Target, the ribonuclease VapC from Actinomycetales bacterium mxb001: MIVPDVNLLLYAMNYDSDQHEAAWTWWESAQHGPERIGLAWSVITAYIRLTTSPVVMPRPLSVEQATADARSWTESPLTDMLVPGSEHLHVMERLLDEAGNGGELTSDAHLAALAMENAGTVFSTDHDFARFPSIRWVNPLDR

Starting antibody Fv, heavy and light variable domains: VH: EVQLQESGPSLVKPSQTLSLTCSVTGDSSTSAKWNWIRKFPGNKLEYMGYIFKYDRTRYNPSLESRISITRDTSKNQYYLQLNSVTTEDTATYFCARLGGPVRVFYWGQGTTLTVSS VL: QAVVTQESALTTSPGETVTLTCRSSTGAVTTNNFANWVQEKPDHLFTGLIGGTSNRAPGVPARFSGSLIGDKAALTITGAQTEDEAIYFCALNLNKIYVFGGGTKLTVL

Here is the predicted structure of the unmutated complex.
Amino acid sequence: MIVPDVNLLLYAMNYDSDQHEAAWTWWESAQHGPERIGLAWSVITAYIRLTTSPVVMPRPLSVEQATADARSWTESPLTDMLVPGSEHLHVMERLLDEAGNGGELTSDAHLAALAMENAGTVFSTDHDFARFPSIRWVNPLDR
Amino acid sequence: EVQLQESGPSLVKPSQTLSLTCSVTGDSSTSAKWNWIRKFPGNKLEYMGYIFKYDRTRYNPSLESRISITRDTSKNQYYLQLNSVTTEDTATYFCARLGGPVRVFYWGQGTTLTVSS
Amino acid sequence: QAVVTQESALTTSPGETVTLTCRSSTGAVTTNNFANWVQEKPDHLFTGLIGGTSNRAPGVPARFSGSLIGDKAALTITGAQTEDEAIYFCALNLNKIYVFGGGTKLTVL
């Protein structure tokens, strides 16, 4: 299962970024299978917030455009929407212990815990995921 | 399977605007990149530009002052406009799709356009 | 301006292995240049063969393969056939747009 972080989705949709071609290529391929895509609601809400922000985006999307992107992903037959299980906080605690209790790592630990609970791999350009040795993490743009 | 077909005039006068249509069947995905490419007499290919999601465009810098690529998703069509043409713009014009799991260009059939008085 | 350079012509025989190359004036070709290979047959019949350096399009024969060799992109035809006689263009993504090479005329005798 592919569990994408928001940074890859931002690069894939922002054609002005230097990483756009690689992220767009990866994301287009991932959406055609055969692996399933696990989407976290924290990633979807971050996508909508960041793409509609004029502070973050030179040419921000409208809410209609950002939610249309999100809907195309969440409604895909290959997509599972990931929700925390009963052990989620326990998994997060173990991940934060492995990383040495980083406060800013809490959102990364949440996504990593969702991936672990679903036998998934985190796909992200954020090297902070290397601080969780118990998870599978890939940066698909490193090649 | 995607199919692309170019249409428009076969003759344009110097200083006028060249306008071509690409009609798309089988796939109208806005997540793909929809390209224009031209082939000159003498077998040289030139990449002209593309249109992407939300009508975002990118053009070859050599054409940037003269080119416009637009789209009508309700008709499954996208368009090339090239202003202030000269005889050097005489070429066969192709539309092409780039997207999906394999990043190859899916080419149209081409339309030959001559710039002549 | 970036220039993409290919051999102008190559000759091979049926059953032989032939390799076409694609060089960039801006430096070594990498996977981040997303090399594309296109076959042109008579009457402007363009067929995409290889995308993203090595990904074969559906329906393209297995004898066609894409790779990086040294600082260049390469198209290899393993066991060339008479129908492979065509012009082969490469395209590299350079500075966020594609740039085409001059094409290689492959003759199969």
């Amino acid at each position: 299962m592919i569990v994408p972080d928001v940074n890859l989705l931002l690069y894939a949709m922002n054609y002005d970024s230097d990483q756009h071609e690689a992220a767009w290529t990866w994301w287009e391929s991932a959406q055609h299978g055969p692996e399933r895509i696990g989407l976290a609601w924290s990633v979807i809400t971050a996508y909508i917030r960041l793409t509609t922000s004029p502070v973050v985006m030179p040419r921000p999307l409208s809410v209609e455009q950002a939610t249309a992107d999100a809907r195309s992903w969440t409604e895909s037959p290959l997509t599972d929407m990931l929700v925390p299980g009963s052990e989620h906080l326990h998994v997060m605690e173990r991940l934060l212990d492995e990383a040495g209790n980083g406060g800013e790592l809490t959102s990364d630990a949440h996504l990593a815990a969702l991936a672990m609970e679903n036998a998934g791999t985190v796909f992200s350009t954020d090297h902070d995921f290397a601080r969780f040795p118990s998870i599978r993490w890939v940066n698909p743009l490193d090649r | 399977e995607v199919q692309l077909q170019e249409s428009g005039p076969s003759l344009v006068k110097p200083s006028q605007t060249l306008s071509l249509t690409c009609s798309v069947t089988g796939d109208s995905s806005t997540s793909a990149k929809w390209n224009w490419i031209r082939k000159f007499p003498g077998n040289k290919l030139e990449y002209m530009g593309y249109i992407f999601k939300y009508d975002r465009t990118r053009y070859n810098p050599s054409l940037e002052s003269r080119i416009s690529i637009t789209r009508d998703t309700s008709k499954n069509q996208y368009y090339l406009q090239l202003n202030s043409v000269t005889t050097e713009d005489t070429a066969t014009y192709f539309c092409a799709r780039l997207g999906g799991p394999v990043r190859v260009f899916y080419w149209g059939q081409g339309t030959t356009l001559t710039v002549s008085s | 301006q970036a220039v993409v350079t290919q051999e102008s012509a190559l000759t091979t025989s049926p059953g032989e292995t032939v390799t076409l190359t694609c060089r960039s004036s801006t430096g070594a070709v990498t996977t981040n240049n997303f090399a594309n290979w296109v076959q042109e047959k008579p009457d402007h019949l363009f067929t995409g063969l290889i995308g993203g350096t090595s990904n074969r399009a559906p329906g393209v024969p297995a004898r066609f393969s894409g790779s990086l060799i040294g600082d260049k992109a390469a198209l290899t035809i393993t066991g060339a056939q008479t129908e492979d006689e065509a012009i082969y263009f490469c395209a590299l993504n350079l500075n966020k747009i594609y740039v085409f090479g001059g094409g290689t005329k492959l003759t199969v005798l």

The site was a largely helical surface around the target's His20, Glu21, Trp24 and Glu28, flanked by a loop from Tyr15 to Asp18 and by a patch containing Gln65 and Asp69. All structures and outcomes here were computed, so the rankings reflect predicted binding, not measurement. Numbering runs sequentially along each chain, not by an antibody scheme. Binder residues are labelled heavy-chain or light-chain, and all others belong to the target. The starting design served as the initial running best.

The first variant combined heavy-chain Tyr54 to Gln, heavy-chain Gly100 to Glu and light-chain Phe34 to Tyr. The tyrosine had lain against Leu61, Gln65 and Asp69, hydrogen bonding to Asp69 and the Gln65 backbone. The glycine's backbone had bonded to Glu28, and the phenylalanine had covered Glu21, Ala22 and Thr25.

This variant ranked lower. The glutamine kept the Asp69 bond but lost Leu61 and the backbone bond, while the glutamate gave up Glu28 and displaced heavy-chain Pro101 from His32. The new tyrosine stayed on Glu21 and Thr25 and bonded to the Ala22 backbone. The heavy-chain losses were plausible causes, though no edit was isolated.

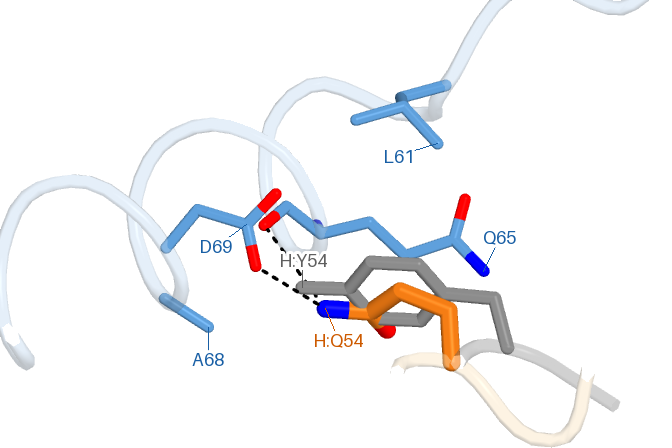
Heavy-chain Tyr54 to Gln near Leu61, Gln65 and Asp69, with the old side chain gray, the new one orange and target residues blue. In every panel, a dashed line is a polar contact in that particular model; the text goes by what most predictions agree on, which may be fewer bonds.

Next came heavy-chain Pro101 to His with light-chain Phe34 to Ala. The proline had rested on His32, and the phenylalanine on Glu21, Ala22 and Thr25.

The pair ranked below the running best. Histidine still met His32, but alanine made no lasting contact, and heavy-chain Arg58 lost its salt bridge to Asp16. Removing a ring from the helix face may have been costly, as may giving up proline's rigidity.

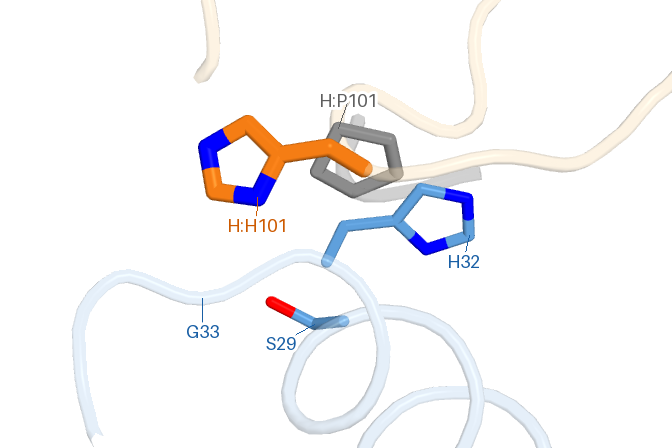
Heavy-chain Pro101 to His beside Ser29 and His32.

Light-chain Lys96 to His was tried alone. The lysine had formed a salt bridge with Asp18 and a hydrogen bond to the Asp16 backbone.

The ranking fell. Histidine only grazed the loop and Glu21. Shorter and mostly uncharged, it was probably a poor substitute for a long, positive side chain beside this acidic loop.

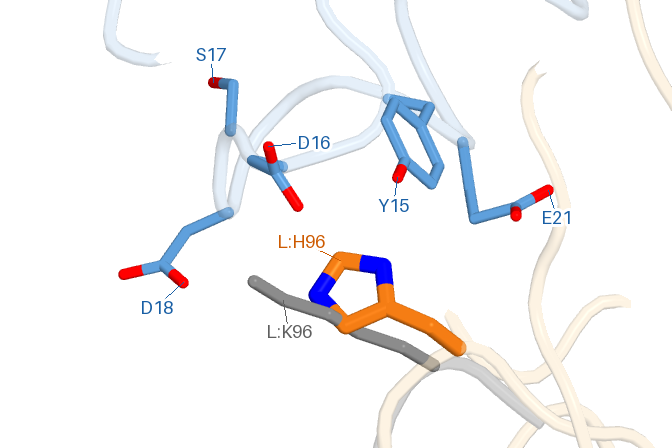
Light-chain Lys96 to His with the Tyr15 to Asp18 loop and Glu21.

Heavy-chain Phe52 to Tyr added a hydroxyl to a ring that had sat against Tyr15, His20 and Trp24.

The result ranked lower. The ring kept His20 and Trp24 but left Tyr15, and heavy-chain Arg58 again lost Asp16. The hydroxyl found no partner on the target and may have disturbed the fit among these aromatic residues.

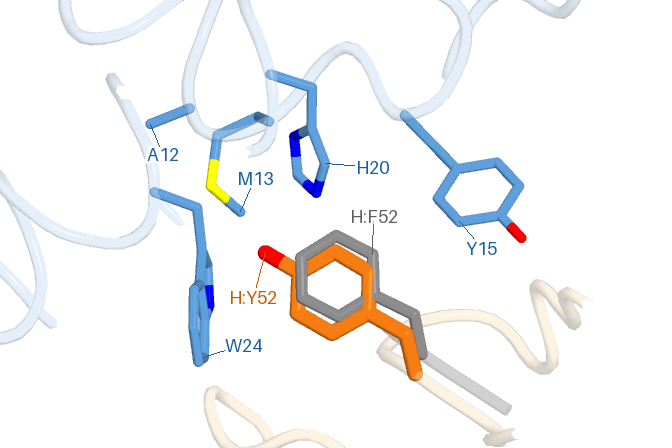
Heavy-chain Phe52 to Tyr among Tyr15, His20 and Trp24.

Another variant joined heavy-chain Phe52 to Leu, light-chain Phe34 to Tyr and light-chain Lys96 to Gly. The original residues had engaged, respectively, the aromatic cluster, the helix from Glu21 to Thr25, and Asp16 and Asp18.

It placed lower than the running best. Leucine merely brushed His20 and Trp24, tyrosine held only Thr25, and glycine offered the loop nothing. Heavy-chain Thr57 and heavy-chain Arg58 also lost their bonds to Tyr15 and Asp16, respectively. Contacts thinned at every edited position, so the blame could not be divided.

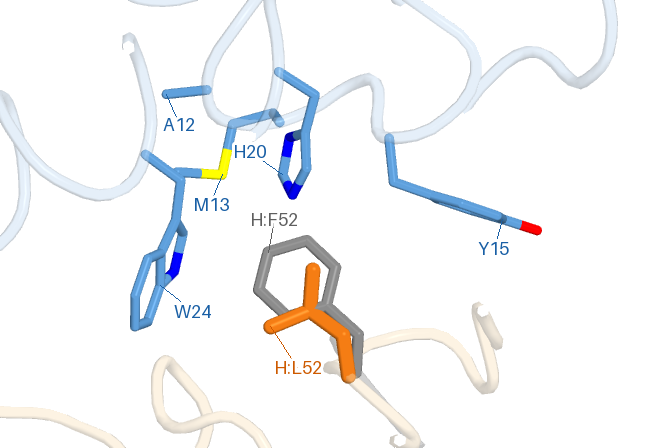
Heavy-chain Phe52 to Leu facing Tyr15, His20 and Trp24.

Heavy-chain Ser31 to Asp, Tyr50 to Phe and Tyr54 to Lys were then made together. The serine had hydrogen bonded to Glu28 and, through its backbone, to Trp24. The first tyrosine had hardly reached Tyr15, while the second had spanned Leu61, Gln65 and Asp69.

This combination ranked far lower. Aspartate kept the backbone bond but put a negative charge beside Glu28. Phenylalanine settled on Tyr15, and lysine formed a salt bridge with Asp69 but lost Leu61. Charge repulsion and the missing ring probably outweighed the gains.

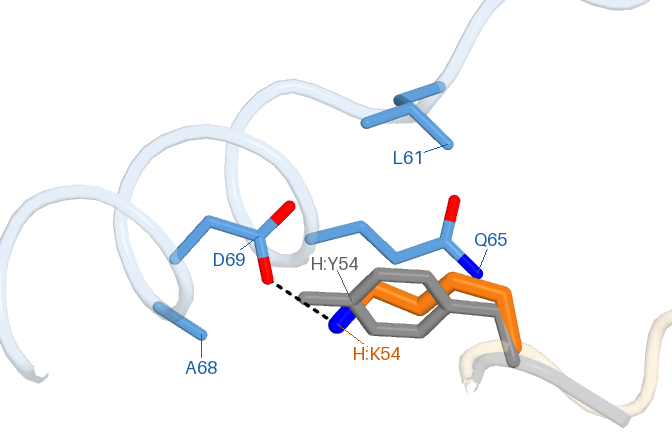
Heavy-chain Tyr54 to Lys near Leu61, Gln65 and Asp69.

Heavy-chain Arg56 to Gly was paired with light-chain Asn93 to Tyr. The arginine had leaned on Tyr15 and bonded to the Arg59 backbone, and the asparagine had touched Glu21.

The variant ranked higher and became the running best, carrying both edits forward. The new tyrosine lay against Glu21, and light-chain Tyr98 gained a hydrogen bond to that residue. Glycine scarcely touched Tyr15, and neighbouring heavy-chain contacts with it were lost too. Better engagement of Glu21 or a freer loop may have helped, but the contacts did not clearly explain the gain.

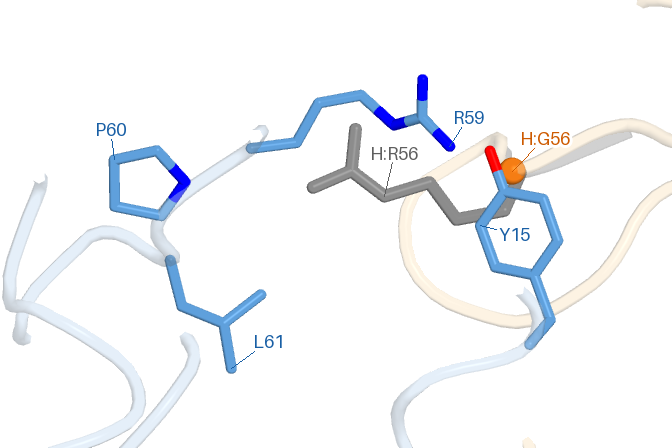
Heavy-chain Arg56 to Gly near Tyr15, Arg59 and Leu61.

On that background came heavy-chain Arg103 to Ile, light-chain Tyr93 to Lys and light-chain Tyr98 to Thr. The arginine had by then formed a salt bridge with Glu21, lain on Trp24 and Thr25, and hydrogen bonded to Thr25. Both tyrosines had contacted Glu21.

The ranking rose, and all three edits entered the running best. Isoleucine stretched along Trp24, Thr25, Glu28 and Ser29, and the backbone of heavy-chain Pro101 bonded to Ser29. Threonine made no stable contact, but Glu21 gained salt bridges from the new lysine and heavy-chain Arg58, plus a hydrogen bond from heavy-chain Tyr50. Some contacts with Tyr15 and Asp16 lapsed. Broader nonpolar coverage of the helix was a plausible benefit, although the credit belonged to the set.

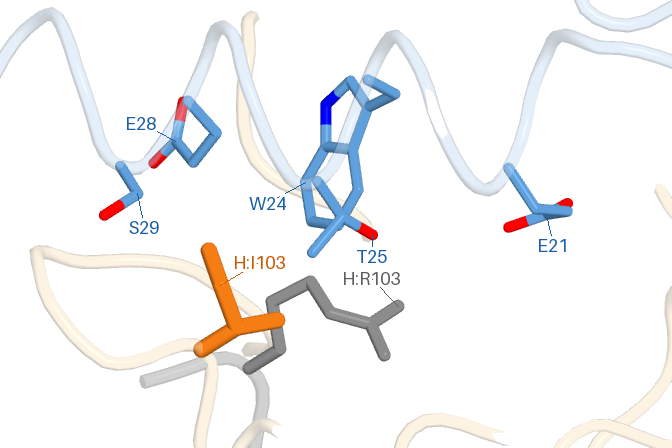
Heavy-chain Arg103 to Ile along Glu21, Trp24, Thr25, Glu28 and Ser29.

Light-chain Lys93 to Ile then replaced the lysine that had been lying against Glu21 and pairing with its charge.

The ranking was essentially unchanged, and the lysine stayed. Isoleucine made only glancing contact with Glu21. The salt bridge therefore seemed dispensable, perhaps because Glu21 had other positive partners.

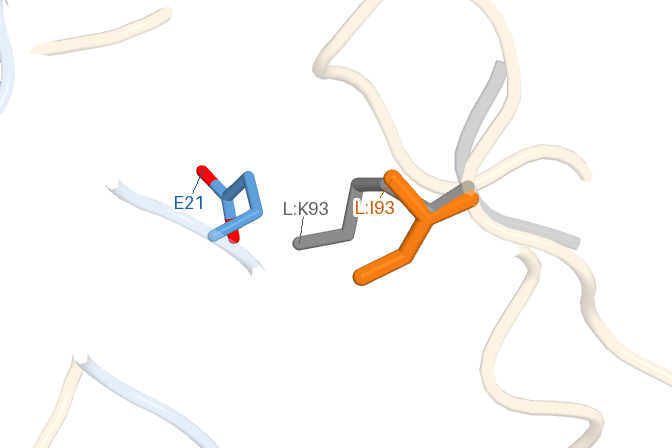
Light-chain Lys93 to Ile beside Glu21.

Heavy-chain Ser31 to Trp altered a residue whose only remaining contact had been its backbone hydrogen bond to Trp24.

This variant ranked above the running best and replaced it. Tryptophan kept that bond and nestled against Ala12, Met13, Trp27, Gln31 and Trp73. Nearby, heavy-chain Phe52 regained Tyr15, heavy-chain Tyr54 reached Met13, and heavy-chain Arg58 returned from Glu21 to Asp16. The large ring apparently filled a mostly hydrophobic recess that serine had left empty and that aspartate would have suited poorly.

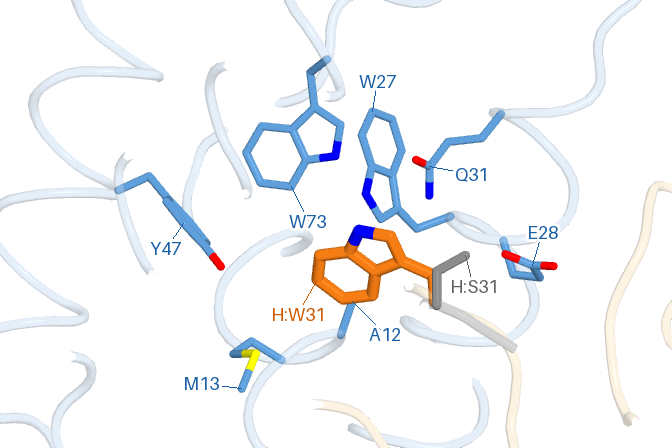
Heavy-chain Ser31 to Trp among Ala12, Met13, Trp27, Gln31 and Trp73.

Heavy-chain Leu98 to Ile shifted the branch point of a side chain that had rested on Trp24.

The two designs ranked about level, so leucine was retained. Isoleucine made the same contact, suggesting that either aliphatic shape could cover this part of the ring.

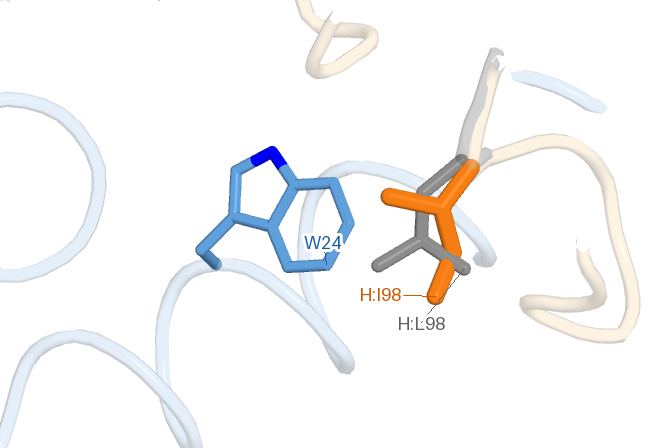
Heavy-chain Leu98 to Ile against Trp24.

Heavy-chain Gly56 to Thr came with light-chain Lys96 to Trp. The glycine had only skimmed Tyr15, whereas the lysine had held Asp18 and the Asp16 backbone.

Together they ranked lower. Threonine found no consistent partner, and tryptophan just brushed Glu21. Heavy-chain packing on Met13, Tyr15 and His20 also loosened, despite new contacts with Glu21 and Asp69. Losing the lysine's charge was a likely contributor, in keeping with the histidine result.

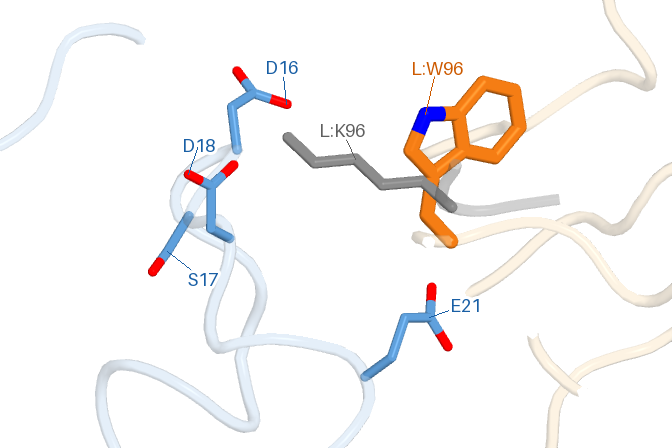
Light-chain Lys96 to Trp with Asp16, Ser17, Asp18 and Glu21.

Heavy-chain Phe52 to Leu was next made by itself. In the running best, this ring had contacted Met13, Tyr15, His20 and Trp24.

The edit lowered the ranking. Leucine hardly reached Tyr15 or His20, heavy-chain Lys53 and heavy-chain Tyr54 slipped off Met13, and heavy-chain Arg58 lost Asp16. Taken with the tyrosine result, this suggested that the spot needed a flat ring without a polar tip.

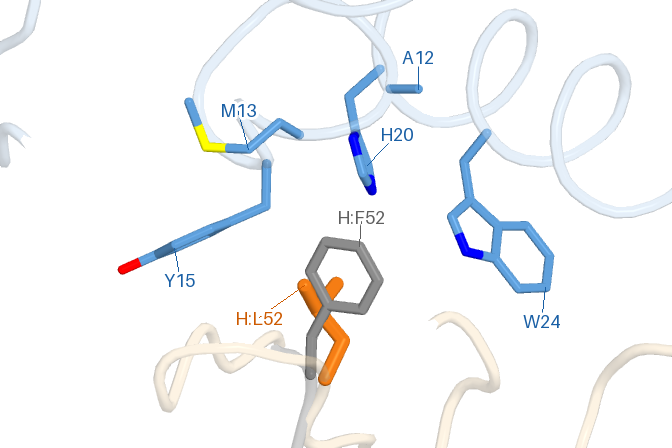
Heavy-chain Phe52 to Leu near Met13, Tyr15, His20 and Trp24.

Heavy-chain Gly99 to Arg introduced a long, charged side chain where glycine had sat just within reach of Trp24 and Glu28.

The variant dropped far down the ranking. Arginine formed no salt bridge with Glu28 and only skirted the helix, while heavy-chain Ile103 lost Ser29 and heavy-chain Phe52 lost Tyr15. The position may have lacked room for it.

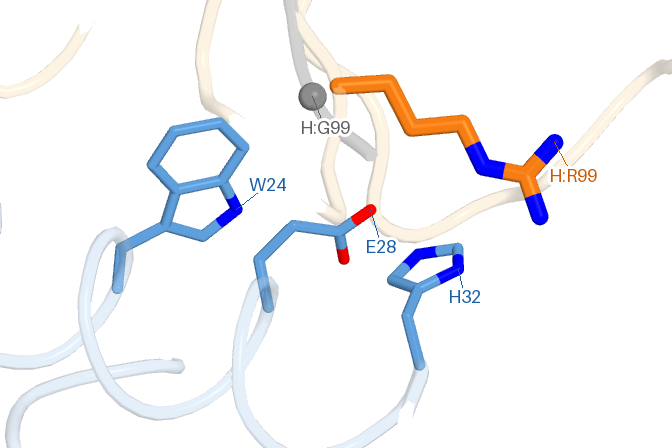
Heavy-chain Gly99 to Arg near Trp24, Glu28 and His32.

Heavy-chain Gly99 to Leu put a nonpolar side chain at the same lightly touching position.

It too ranked far lower. Leucine did meet Glu28, but heavy-chain Trp31 lost Trp27, heavy-chain Phe52 lost Tyr15, and heavy-chain Arg58 lost Asp16. Since such different side chains both fared badly, glycine's small size or backbone freedom probably mattered to the loop's fit.

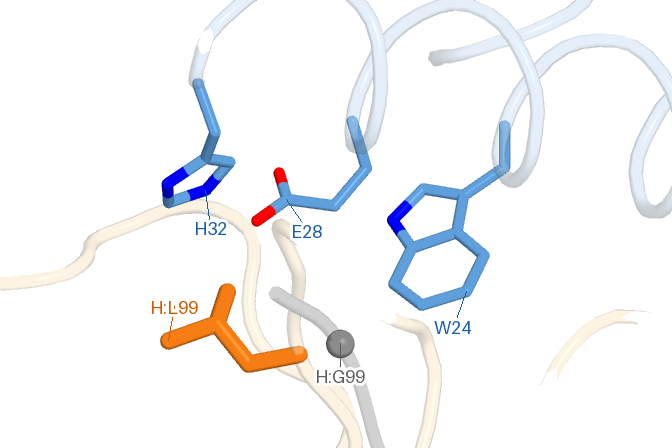
Heavy-chain Gly99 to Leu near Trp24, Glu28 and His32.

The overall best was the variant that introduced heavy-chain Trp31. It also carried heavy-chain Gly56 and Ile103, and light-chain Lys93 and Thr98. It ranked far higher than the start, and its interface was predicted with confidence.

Final design: VH: EVQLQESGPSLVKPSQTLSLTCSVTGDSSTWAKWNWIRKFPGNKLEYMGYIFKYDGTRYNPSLESRISITRDTSKNQYYLQLNSVTTEDTATYFCARLGGPVIVFYWGQGTTLTVSS VL: QAVVTQESALTTSPGETVTLTCRSSTGAVTTNNFANWVQEKPDHLFTGLIGGTSNRAPGVPARFSGSLIGDKAALTITGAQTEDEAIYFCALKLNKITVFGGGTKLTVL

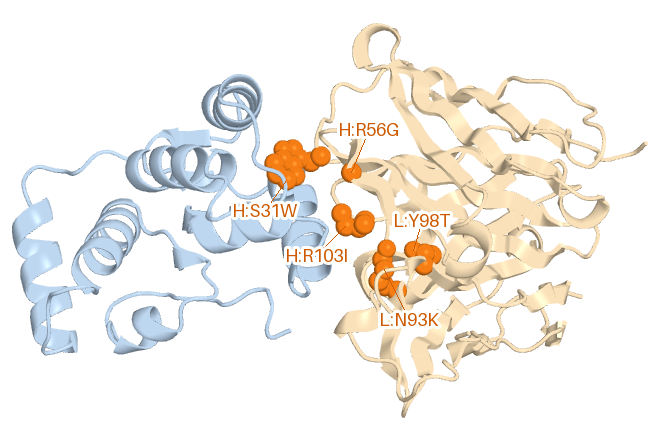
The final complex, with the target pale blue, the binder pale orange and the side chains that differ from the start as orange spheres.

Overall, the predictions favored aromatic packing around the target's Met13 and Trp24, bordered by positive charges. The clearest preferences were heavy-chain Trp31 in the recess by Trp27 and Trp73, heavy-chain Phe52 against the aromatic cluster, heavy-chain Gly99 in the loop beside the helix, and light-chain Lys96 at Asp18. Heavy-chain Tyr54, heavy-chain Ile103 and light-chain Phe34 appeared useful, but were only tested in combinations. Heavy-chain Lys33, Lys53 and Arg58 paired with the target's Glu21, Asp69 and Asp16, respectively, though they were never edited.

Heavy-chain position 98 accepted leucine or isoleucine, and light-chain position 93 did not require its charge. The predictions argued against adding bulk at heavy-chain position 99, replacing the heavy-chain Phe52 ring with leucine or tyrosine, removing the lysine from the acidic loop and, less certainly, placing an acidic side chain near the target's Glu28.